A leucine on a helix near the end of the target chain formed the hydrophobic landmark of this site, and the starting antibody gathered its CDR-H2 loop around it. The target was the UPF0434 protein SCNRRL3882_5518, and the binder was an antibody Fv. All structures and binding outcomes described here were computed, and none came from an assay.

Target sequence: MKPDDPLLKILACPLDKGPLHLLAEEAGQEEALYNPRLRRRYPIVDGIPQLLPSSGEQVPDDEHEELLQRMAP

Starting design: VH: QVQLVQSGAEVKKPGSSVKVSCKASGGIYDRQTDSWVRQAPGQGLEYLGEVTWIRLLTNYNKKFKGRVTITADKSTSTAYMELSSLRSEDTAVYYCARLLKDPKKPSHPAEYWGQGTMVTVSS VL: DVVMTQSPLSLPVTLGQPASISCRSSQSVLSSDGNSYLNWFQQRPGQSPRRLIYKASIRDSGVPDRFSGSGSGTDFTLKISRVEAEDVGVYYCMQTFFIHKTFGQGTKLEIK

This is the structural model for those sequences.
Amino acid sequence: MKPDDPLLKILACPLDKGPLHLLAEEAGQEEALYNPRLRRRYPIVDGIPQLLPSSGEQVPDDEHEELLQRMAP
Amino acid sequence: QVQLVQSGAEVKKPGSSVKVSCKASGGIYDRQTDSWVRQAPGQGLEYLGEVTWIRLLTNYNKKFKGRVTITADKSTSTAYMELSSLRSEDTAVYYCARLLKDPKKPSHPAEYWGQGTMVTVSS
Amino acid sequence: DVVMTQSPLSLPVTLGQPASISCRSSQSVLSSDGNSYLNWFQQRPGQSPRRLIYKASIRDSGVPDRFSGSGSGTDFTLKISRVEAEDVGVYYCMQTFFIHKTFGQGTKLEIK
């Protein structure tokens, strides 16, 4: 998924309906969508966001700050 | 070594607000999170909320229903907690705690605590 | 919210004897990274809290090795192998896995 993908403007977190942020693929780190308000990460599989509530993973305290660093503006 | 210095004790009337500051000595890091915790006399610790400095993102304990506002000022290395619509049950010592992630030791974050600020709410 | 339940709430100990404090969370705090996000704090009389243990078992810098943490998921234990007079205070567990961090009730350790 590209950082300027127009889909990013309309995607919403299934839990709070707020915006999601792209975590671009990096060395050893797969691309994902991130909710920094709830610390929830959703996978992108074959370019398709997985946005069921059950698809989300809780991000622990110490990883959250790293994801904020990776997060696109 | 980081030291957190909080503002002094306050006596407040019900319905007013209090703003407690927490200032770090030493360097400023973008990879830090400041949490606020309170302790009523003879009671345990209660989490109020936090601010993550890299994006100035806040998170609050829902119990307080928007009465808590947490901010941070990077230029002075100071975090603030404001509690509004004070009640007598808000009488407590208020602590700031700072979690710092040293870039050289990212898996071993350090945690520092302020000395506490006594807030007394009485009529 | 995740409820953290400590046992016992009051712990009188003879100097030089071991002490053990239990903490149970109402939901698992085990991450997919294999760590349990459970911290232990000490609050000496009249002082601010101090973190002793993070990620269930990792001792903070400057914490004596007579303190150890164990457990995973929902059940955790803080042990003091030989209690010293300076260990008097209240001990708290806290989970940091979920967004609203929560403390246990505290365990007051006293020398009898």

Residues were numbered sequentially along each chain, without an antibody numbering scheme. The landmark was target Leu68. Earlier in its helix came the acidic Asp61, Asp62, Glu65 and Glu66, and a separate target segment, Pro36 to Arg39, met both antibody chains.

## Variant 1: heavy-chain 101

Heavy-chain Lys101→Arg replaced a CDR-H3 lysine that formed a salt bridge with target Glu66 and a hydrogen bond to the Asp62 backbone. This variant was predicted to be a stronger binder than the starting design and was carried forward.

The arginine lay against target Asp62 and Glu65, formed salt bridges with both, and hydrogen-bonded to the Asp61 backbone. Since the charge was unchanged, the gain probably came from the broad guanidinium group, which can engage neighbouring carboxylates more readily than lysine's amine.

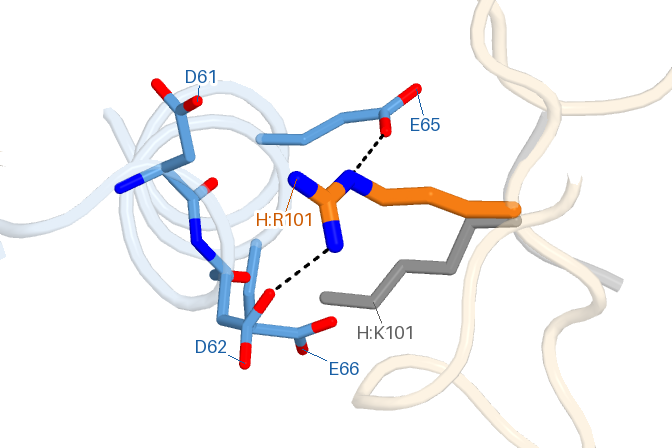
Heavy-chain Lys101→Arg, with the old side chain in gray, the new one in orange, and target Asp61, Asp62, Glu65 and Glu66 in blue. Each close-up shows one of several predicted models, with close polar atoms joined by dashes; some don't hold up in repeat predictions, and the text doesn't count them.

## Variant 2: heavy-chain 55, light-chain 96

Heavy-chain Arg55→Tyr/light-chain Thr96→Trp introduced aromatic rings. The CDR-H2 arginine had hydrogen-bonded to the backbone of target Leu68 and Met71, and the CDR-L3 threonine's backbone to target Arg39. On this prediction, the pair would make binding much weaker.

No reliable pose emerged. Tyrosine may have been unable to reproduce arginine's hold on backbone carbonyls, although the bulky tryptophan could also have been responsible.

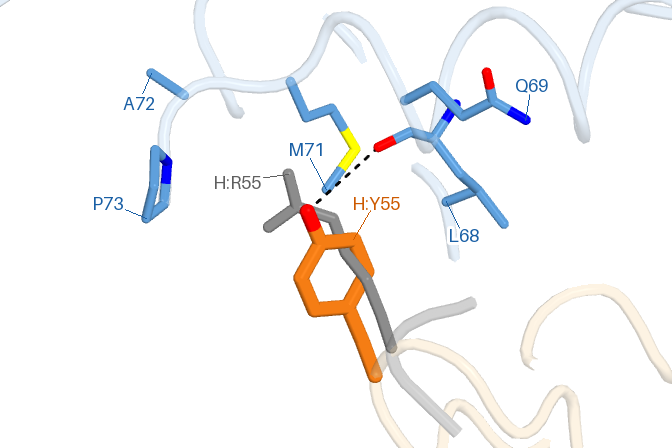
Heavy-chain Arg55→Tyr beside target Leu68, Gln69 and Met71 to Pro73.

## Variant 3: heavy-chain 31 and 109

In heavy-chain Arg31→Asn/Pro109→Arg, the outgoing CDR-H1 arginine had rested on target Glu65, paired with Glu66 and hydrogen-bonded to Gln69. The CDR-H3 proline had only grazed target Asp62. Following these substitutions, the target was expected to be bound less well than by the best design so far.

The variant's placement was uncertain. Its net charge was preserved, which suggested that charge alone was not enough to satisfy this acidic helix.

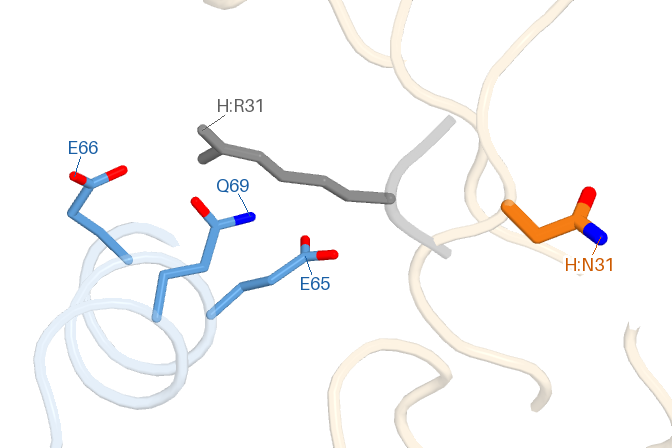
Heavy-chain Arg31→Asn, laid onto the earlier design's pose, with target Glu65, Glu66 and Gln69.

## Variant 4: heavy-chain 32, light-chain 31

Heavy-chain Gln32→Asn/light-chain Ser31→Ile altered the first CDR of each chain. The glutamine's backbone had hydrogen-bonded to target Glu65, and the serine had sat against target Pro60. With these substitutions introduced, predicted affinity fell.

The modelled complex was too uncertain to show whether the shorter amide or the larger, branched isoleucine was at fault.

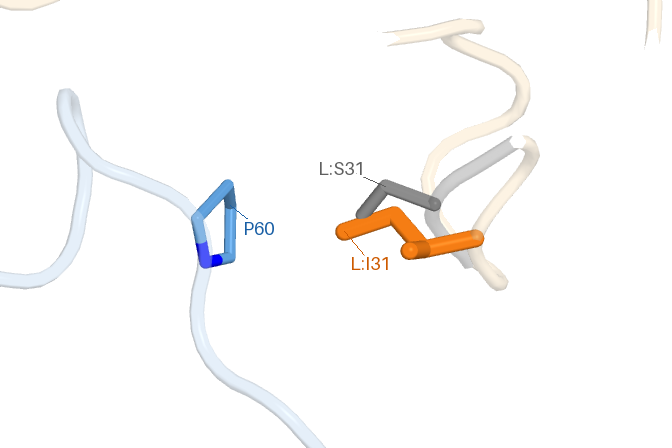
Light-chain Ser31→Ile next to target Pro60.

## Variant 5: heavy-chain 31 and 55

Heavy-chain Arg31→Ile/Arg55→Lys exchanged the arginine at target Glu65, Glu66 and Gln69, together with the one holding the backbone of target Leu68 and Met71. Computed binding was worse than that of the best design so far.

No dependable geometry was obtained. Isoleucine cannot form a salt bridge, and lysine offers fewer hydrogen-bond donors than arginine, so either substitution might have contributed.

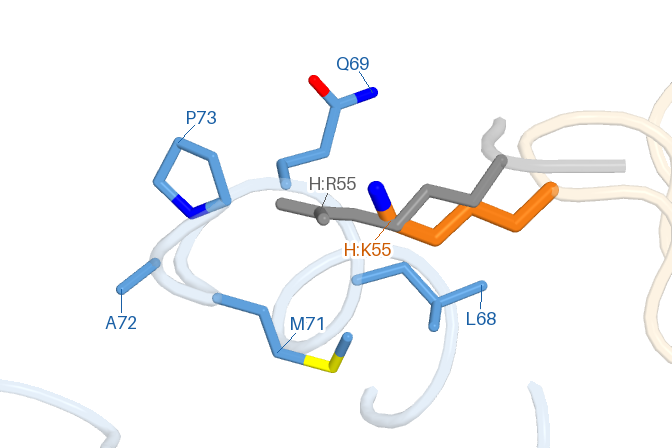
Heavy-chain Arg55→Lys with target Leu68, Gln69 and Met71 to Pro73.

## Variant 6: heavy-chain 31 and 101

Heavy-chain Arg31→Ser/Arg101→Tyr changed two salt-bridge partners, the first paired with target Glu66 and the second with target Asp62 and Glu65. As a variant of the best design so far, it was predicted to be a far weaker binder.

The antibody could not be placed with confidence. Withdrawing two positive charges from a cluster of carboxylates was a plausible cause, though their separate shares were unknown.

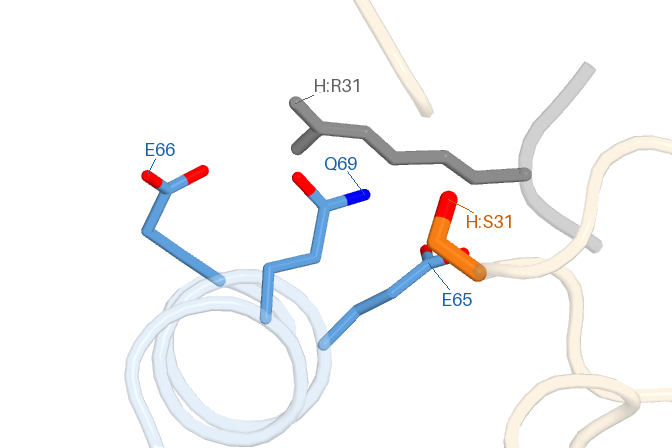
Heavy-chain Arg31→Ser, superimposed on the earlier design's pose, near target Glu65, Glu66 and Gln69.

## Variant 7: light-chain 31

Light-chain Ser31→Arg changed only the CDR-L1 serine lying against target Pro60. On this prediction, the substitution would make binding weaker.

The bound arrangement was unresolved, but the loss belonged to this position alone. Together with the earlier isoleucine variant, it suggested that a small side chain suited the space beside the proline ring.

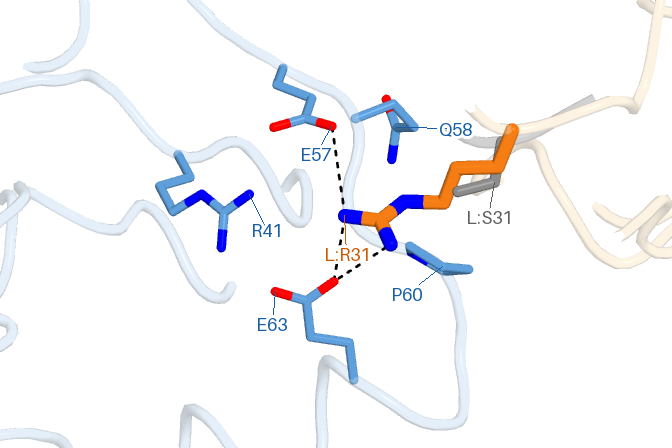
Light-chain Ser31→Arg among target Arg41, Glu57, Gln58, Pro60 and Glu63.

## Variant 8: heavy-chain 57, light-chain 99

Heavy-chain Leu57→Phe/light-chain Ile99→Val resized two hydrophobic residues. The CDR-H2 leucine had touched target Pro36 and Leu68, and the CDR-L3 isoleucine target Leu38. Following these substitutions, the target was expected to be bound far better than by the best design so far, and both were kept.

Phenylalanine retained the leucine's partners and added target Arg37, while valine touched target Leu38 and Arg39. Target Glu65 gained a hydrogen bond from heavy-chain Thr33 and contact with Thr52, but lost its bond to the heavy-chain Gln32 backbone. The ring may have better filled the space between the target's loop and helix, although the valine's contribution could not be separated.

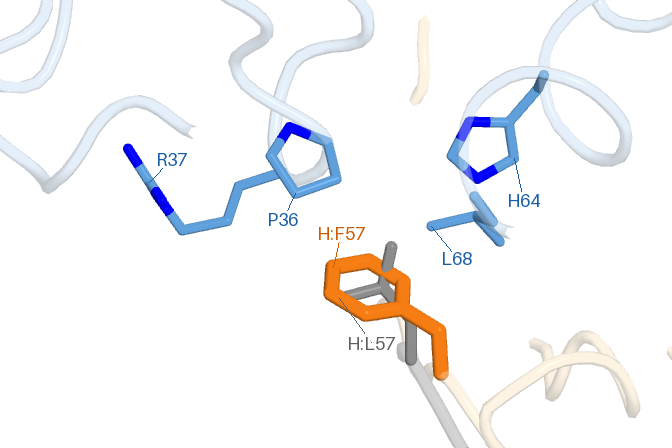
Heavy-chain Leu57→Phe with target Pro36, Arg37, His64 and Leu68.

## Variant 9: heavy-chain 33 and 54

Heavy-chain Thr33→His/Ile54→His replaced the CDR-H1 threonine bonded to target Glu65 and a CDR-H2 isoleucine nestled against target Glu65, Leu68 and Gln69. With the histidines introduced, predicted affinity fell sharply.

There was no trustworthy pose to inspect. Polar imidazole rings may have fitted poorly where a small hydroxyl-bearing residue and an aliphatic one had met the helix.

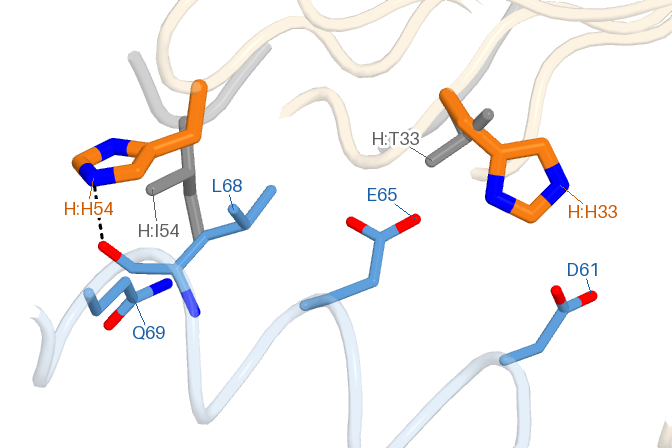
Heavy-chain Thr33→His/Ile54→His beside target Asp61, Glu65, Leu68 and Gln69.

## Variant 10: heavy-chain 99 and 103

Heavy-chain Leu99→Arg/Pro103→Leu changed CDR-H3 residues that had made no consistent contact with the target. Modelled binding was better than that of the best design so far, and the pair was carried forward.

The arginine formed salt bridges with target Asp61 and Glu65, whereas the leucine merely brushed Glu66. Elsewhere, heavy-chain Glu50 paired with target Arg39, and heavy-chain Asn59 hydrogen-bonded to the backbone of target Pro36 and Arg37, while some contacts along the helix disappeared. The new charge pairing seemed the likeliest explanation, but removing proline could also have reshaped the loop.

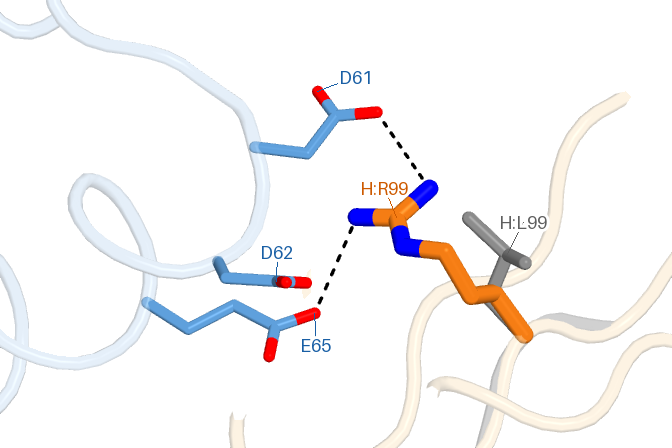
Heavy-chain Leu99→Arg with target Asp61, Asp62 and Glu65.

## Variant 11: heavy-chain 54 and 55

Heavy-chain Ile54→Tyr/Arg55→Gln altered neighbours in CDR-H2. The isoleucine had lain on target Leu68 and Gln69, and the arginine had bonded to the backbone of target Leu68 and Met71. This variant was predicted to be a much weaker binder than the best design so far.

Its contacts could not be established. Every variant replacing heavy-chain Arg55 had fared worse, consistent with a role for the guanidinium near the helix end, although each carried a second substitution.

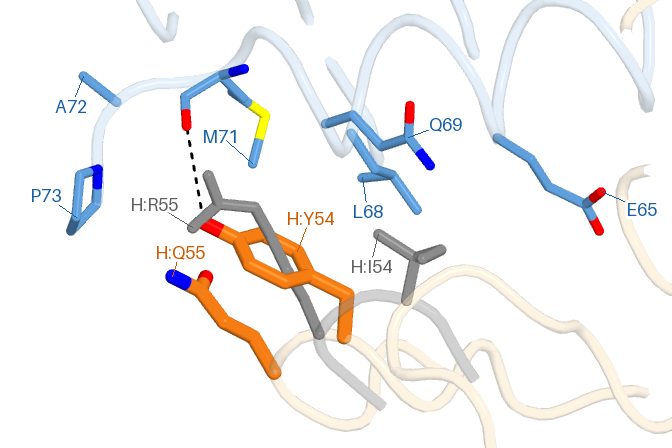
Heavy-chain Ile54→Tyr/Arg55→Gln near target Glu65, Leu68, Gln69 and Met71.

## Variant 12: heavy-chain 107

Heavy-chain Ser107→Arg replaced a CDR-H3 serine in marginal contact with target Asp62. On this prediction, the substitution would weaken binding.

The arginine did form a salt bridge with target Asp62. However, heavy-chain Arg31 lost its bridge to target Glu66, and heavy-chain Arg99 and Arg101 lost packing against target Asp61 and Asp62, respectively. Another arginine probably competed for an already well-served acidic patch, so that a new salt bridge came at the expense of existing contacts.

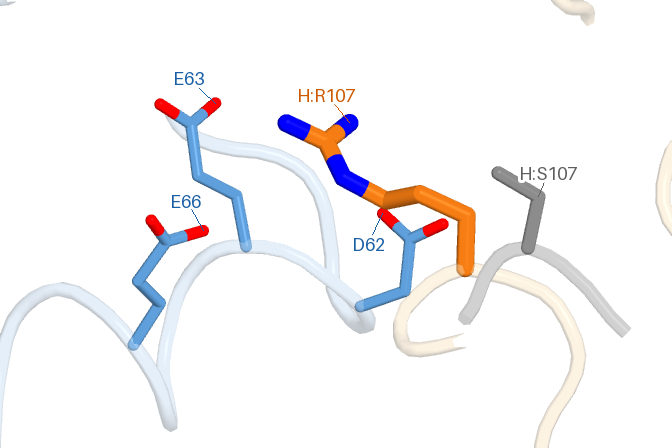
Heavy-chain Ser107→Arg with target Asp62, Glu63 and Glu66.

## Variant 13: heavy-chain 31, light-chain 101

Heavy-chain Arg31→Leu/light-chain Lys101→Ser neutralised two basic residues. The arginine had touched target Glu65 and paired with Glu66, while the CDR-L3 lysine had paired with target Asp61, close to the like-charged target Arg39. Following these substitutions, the target was expected to be bound worse than by the best design so far.

Leucine still touched target Glu65, but serine made no lasting contact. Both salt bridges vanished, as did the one between heavy-chain Glu50 and target Arg39. These losses apparently outweighed any relief of repulsion.

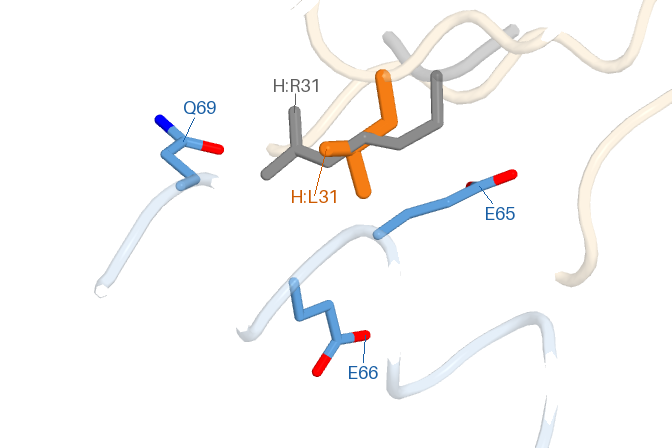
Heavy-chain Arg31→Leu beside target Glu65, Glu66 and Gln69.

## Variant 14: heavy-chain 57 and 59

Heavy-chain Phe57→Tyr/Asn59→Gly changed the ring resting on target Pro36, Arg37 and Leu68, and the CDR-H2 asparagine bonded to target Arg39 and the Pro36 and Arg37 backbone. With the pair introduced, predicted affinity held about steady, and the best design so far was retained.

Tyrosine touched target Pro36, Leu68 and Met71, while glycine had no stable partner. Either the asparagine's hydrogen bonds contributed little, or the tyrosine compensated for their loss.

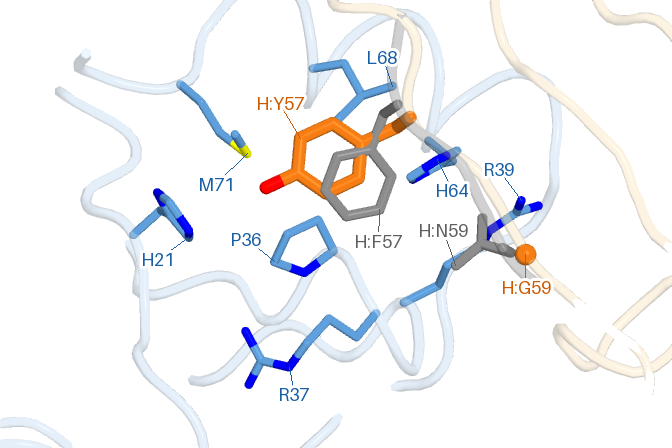
Heavy-chain Phe57→Tyr/Asn59→Gly with target Pro36, Arg37, Arg39, Leu68 and Met71.

## Variant 15: light-chain 37 and 97

Light-chain Tyr37→Asp/Phe97→Tyr replaced a CDR-L1 ring lying on target Pro60 and a CDR-L3 ring lying on target Gln58. Predicted binding was worse than that of the best design so far.

The new tyrosine stayed against target Gln58 and made backbone hydrogen bonds to it and Arg39, but the aspartate scarcely reached Pro60. Heavy-chain Glu50 and Asn59 also lost their bonds to target Arg39. Giving up aromatic packing on proline, or adding negative charge near an acidic helix, may have explained the decline.

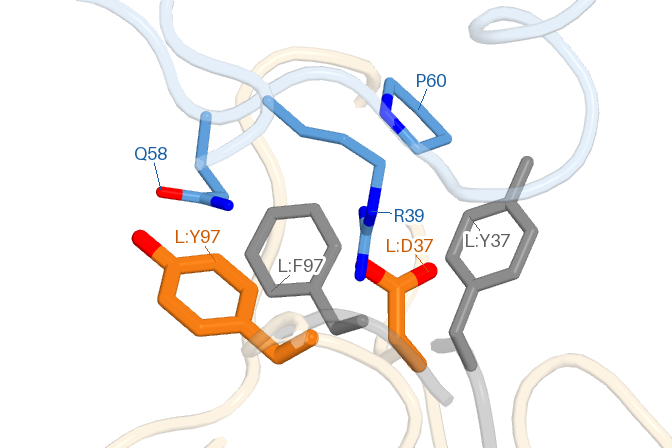
Light-chain Tyr37→Asp/Phe97→Tyr near target Arg39, Gln58 and Pro60.

## Variant 16: heavy-chain 99, light-chain 37

Heavy-chain Arg99→Asn/light-chain Tyr37→Ile exchanged the arginine bridging target Asp61 and Glu65 and the tyrosine on target Pro60. As a variant of the best design so far, it was predicted to be a far weaker binder.

No convincing pose was found. A short, neutral asparagine could not replace the salt bridges, and isoleucine may have covered the proline less well, but neither effect was isolated.

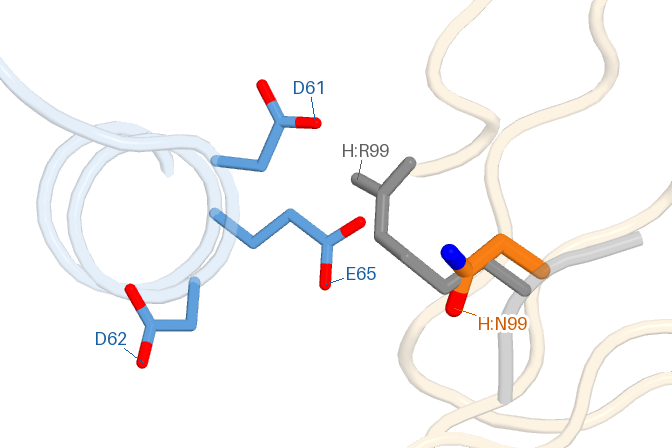
Heavy-chain Arg99→Asn with target Asp61, Asp62 and Glu65.

## The resulting design

The overall best was variant 10, carrying heavy-chain Leu57→Phe/Leu99→Arg/Lys101→Arg/Pro103→Leu and light-chain Ile99→Val. It was predicted to bind far better than the starting design, with a confidently modelled interface.

Final design: VH: QVQLVQSGAEVKKPGSSVKVSCKASGGIYDRQTDSWVRQAPGQGLEYLGEVTWIRLFTNYNKKFKGRVTITADKSTSTAYMELSSLRSEDTAVYYCARRLRDLKKPSHPAEYWGQGTMVTVSS VL: DVVMTQSPLSLPVTLGQPASISCRSSQSVLSSDGNSYLNWFQQRPGQSPRRLIYKASIRDSGVPDRFSGSGSGTDFTLKISRVEAEDVGVYYCMQTFFVHKTFGQGTKLEIK

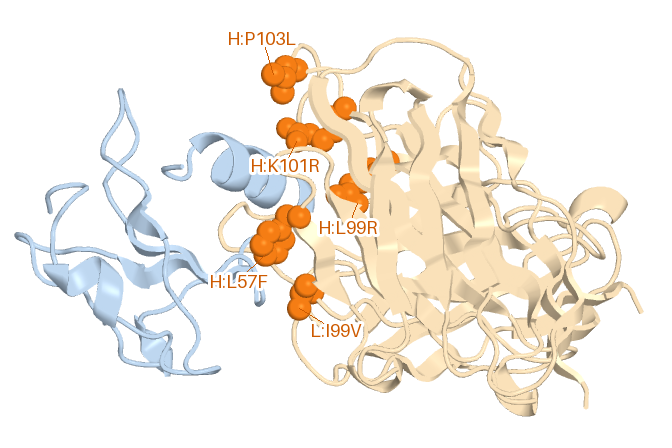
The whole final complex, with the target in pale blue, the binder in pale orange and the side chains that differ from the start as orange spheres.

## What the target wanted

The predictions favored well-placed positive charge against target Asp61, Asp62, Glu65 and Glu66. The clearest case was arginine at heavy-chain 101. Paired substitutions also supported arginines at heavy-chain 99 and 31 and, more tentatively, lysine at light-chain 101.

Around target Leu68, they favored an aromatic ring at heavy-chain 57, isoleucine at heavy-chain 54 and an arginine at heavy-chain 55 to hydrogen-bond to the target backbone. The preferred light chain offered a small residue at 31 and tyrosine at 37 to target Pro60, and valine at 99 to target Leu38 and Arg39. Most of these preferences rested on substitutions made in pairs.

The predictions argued against removing the established salt bridges, placing histidines together at heavy-chain 33 and 54, and adding arginine at heavy-chain 107 or light-chain 31. Positive charge appeared most useful where it reached target carboxylates without displacing existing salt bridges.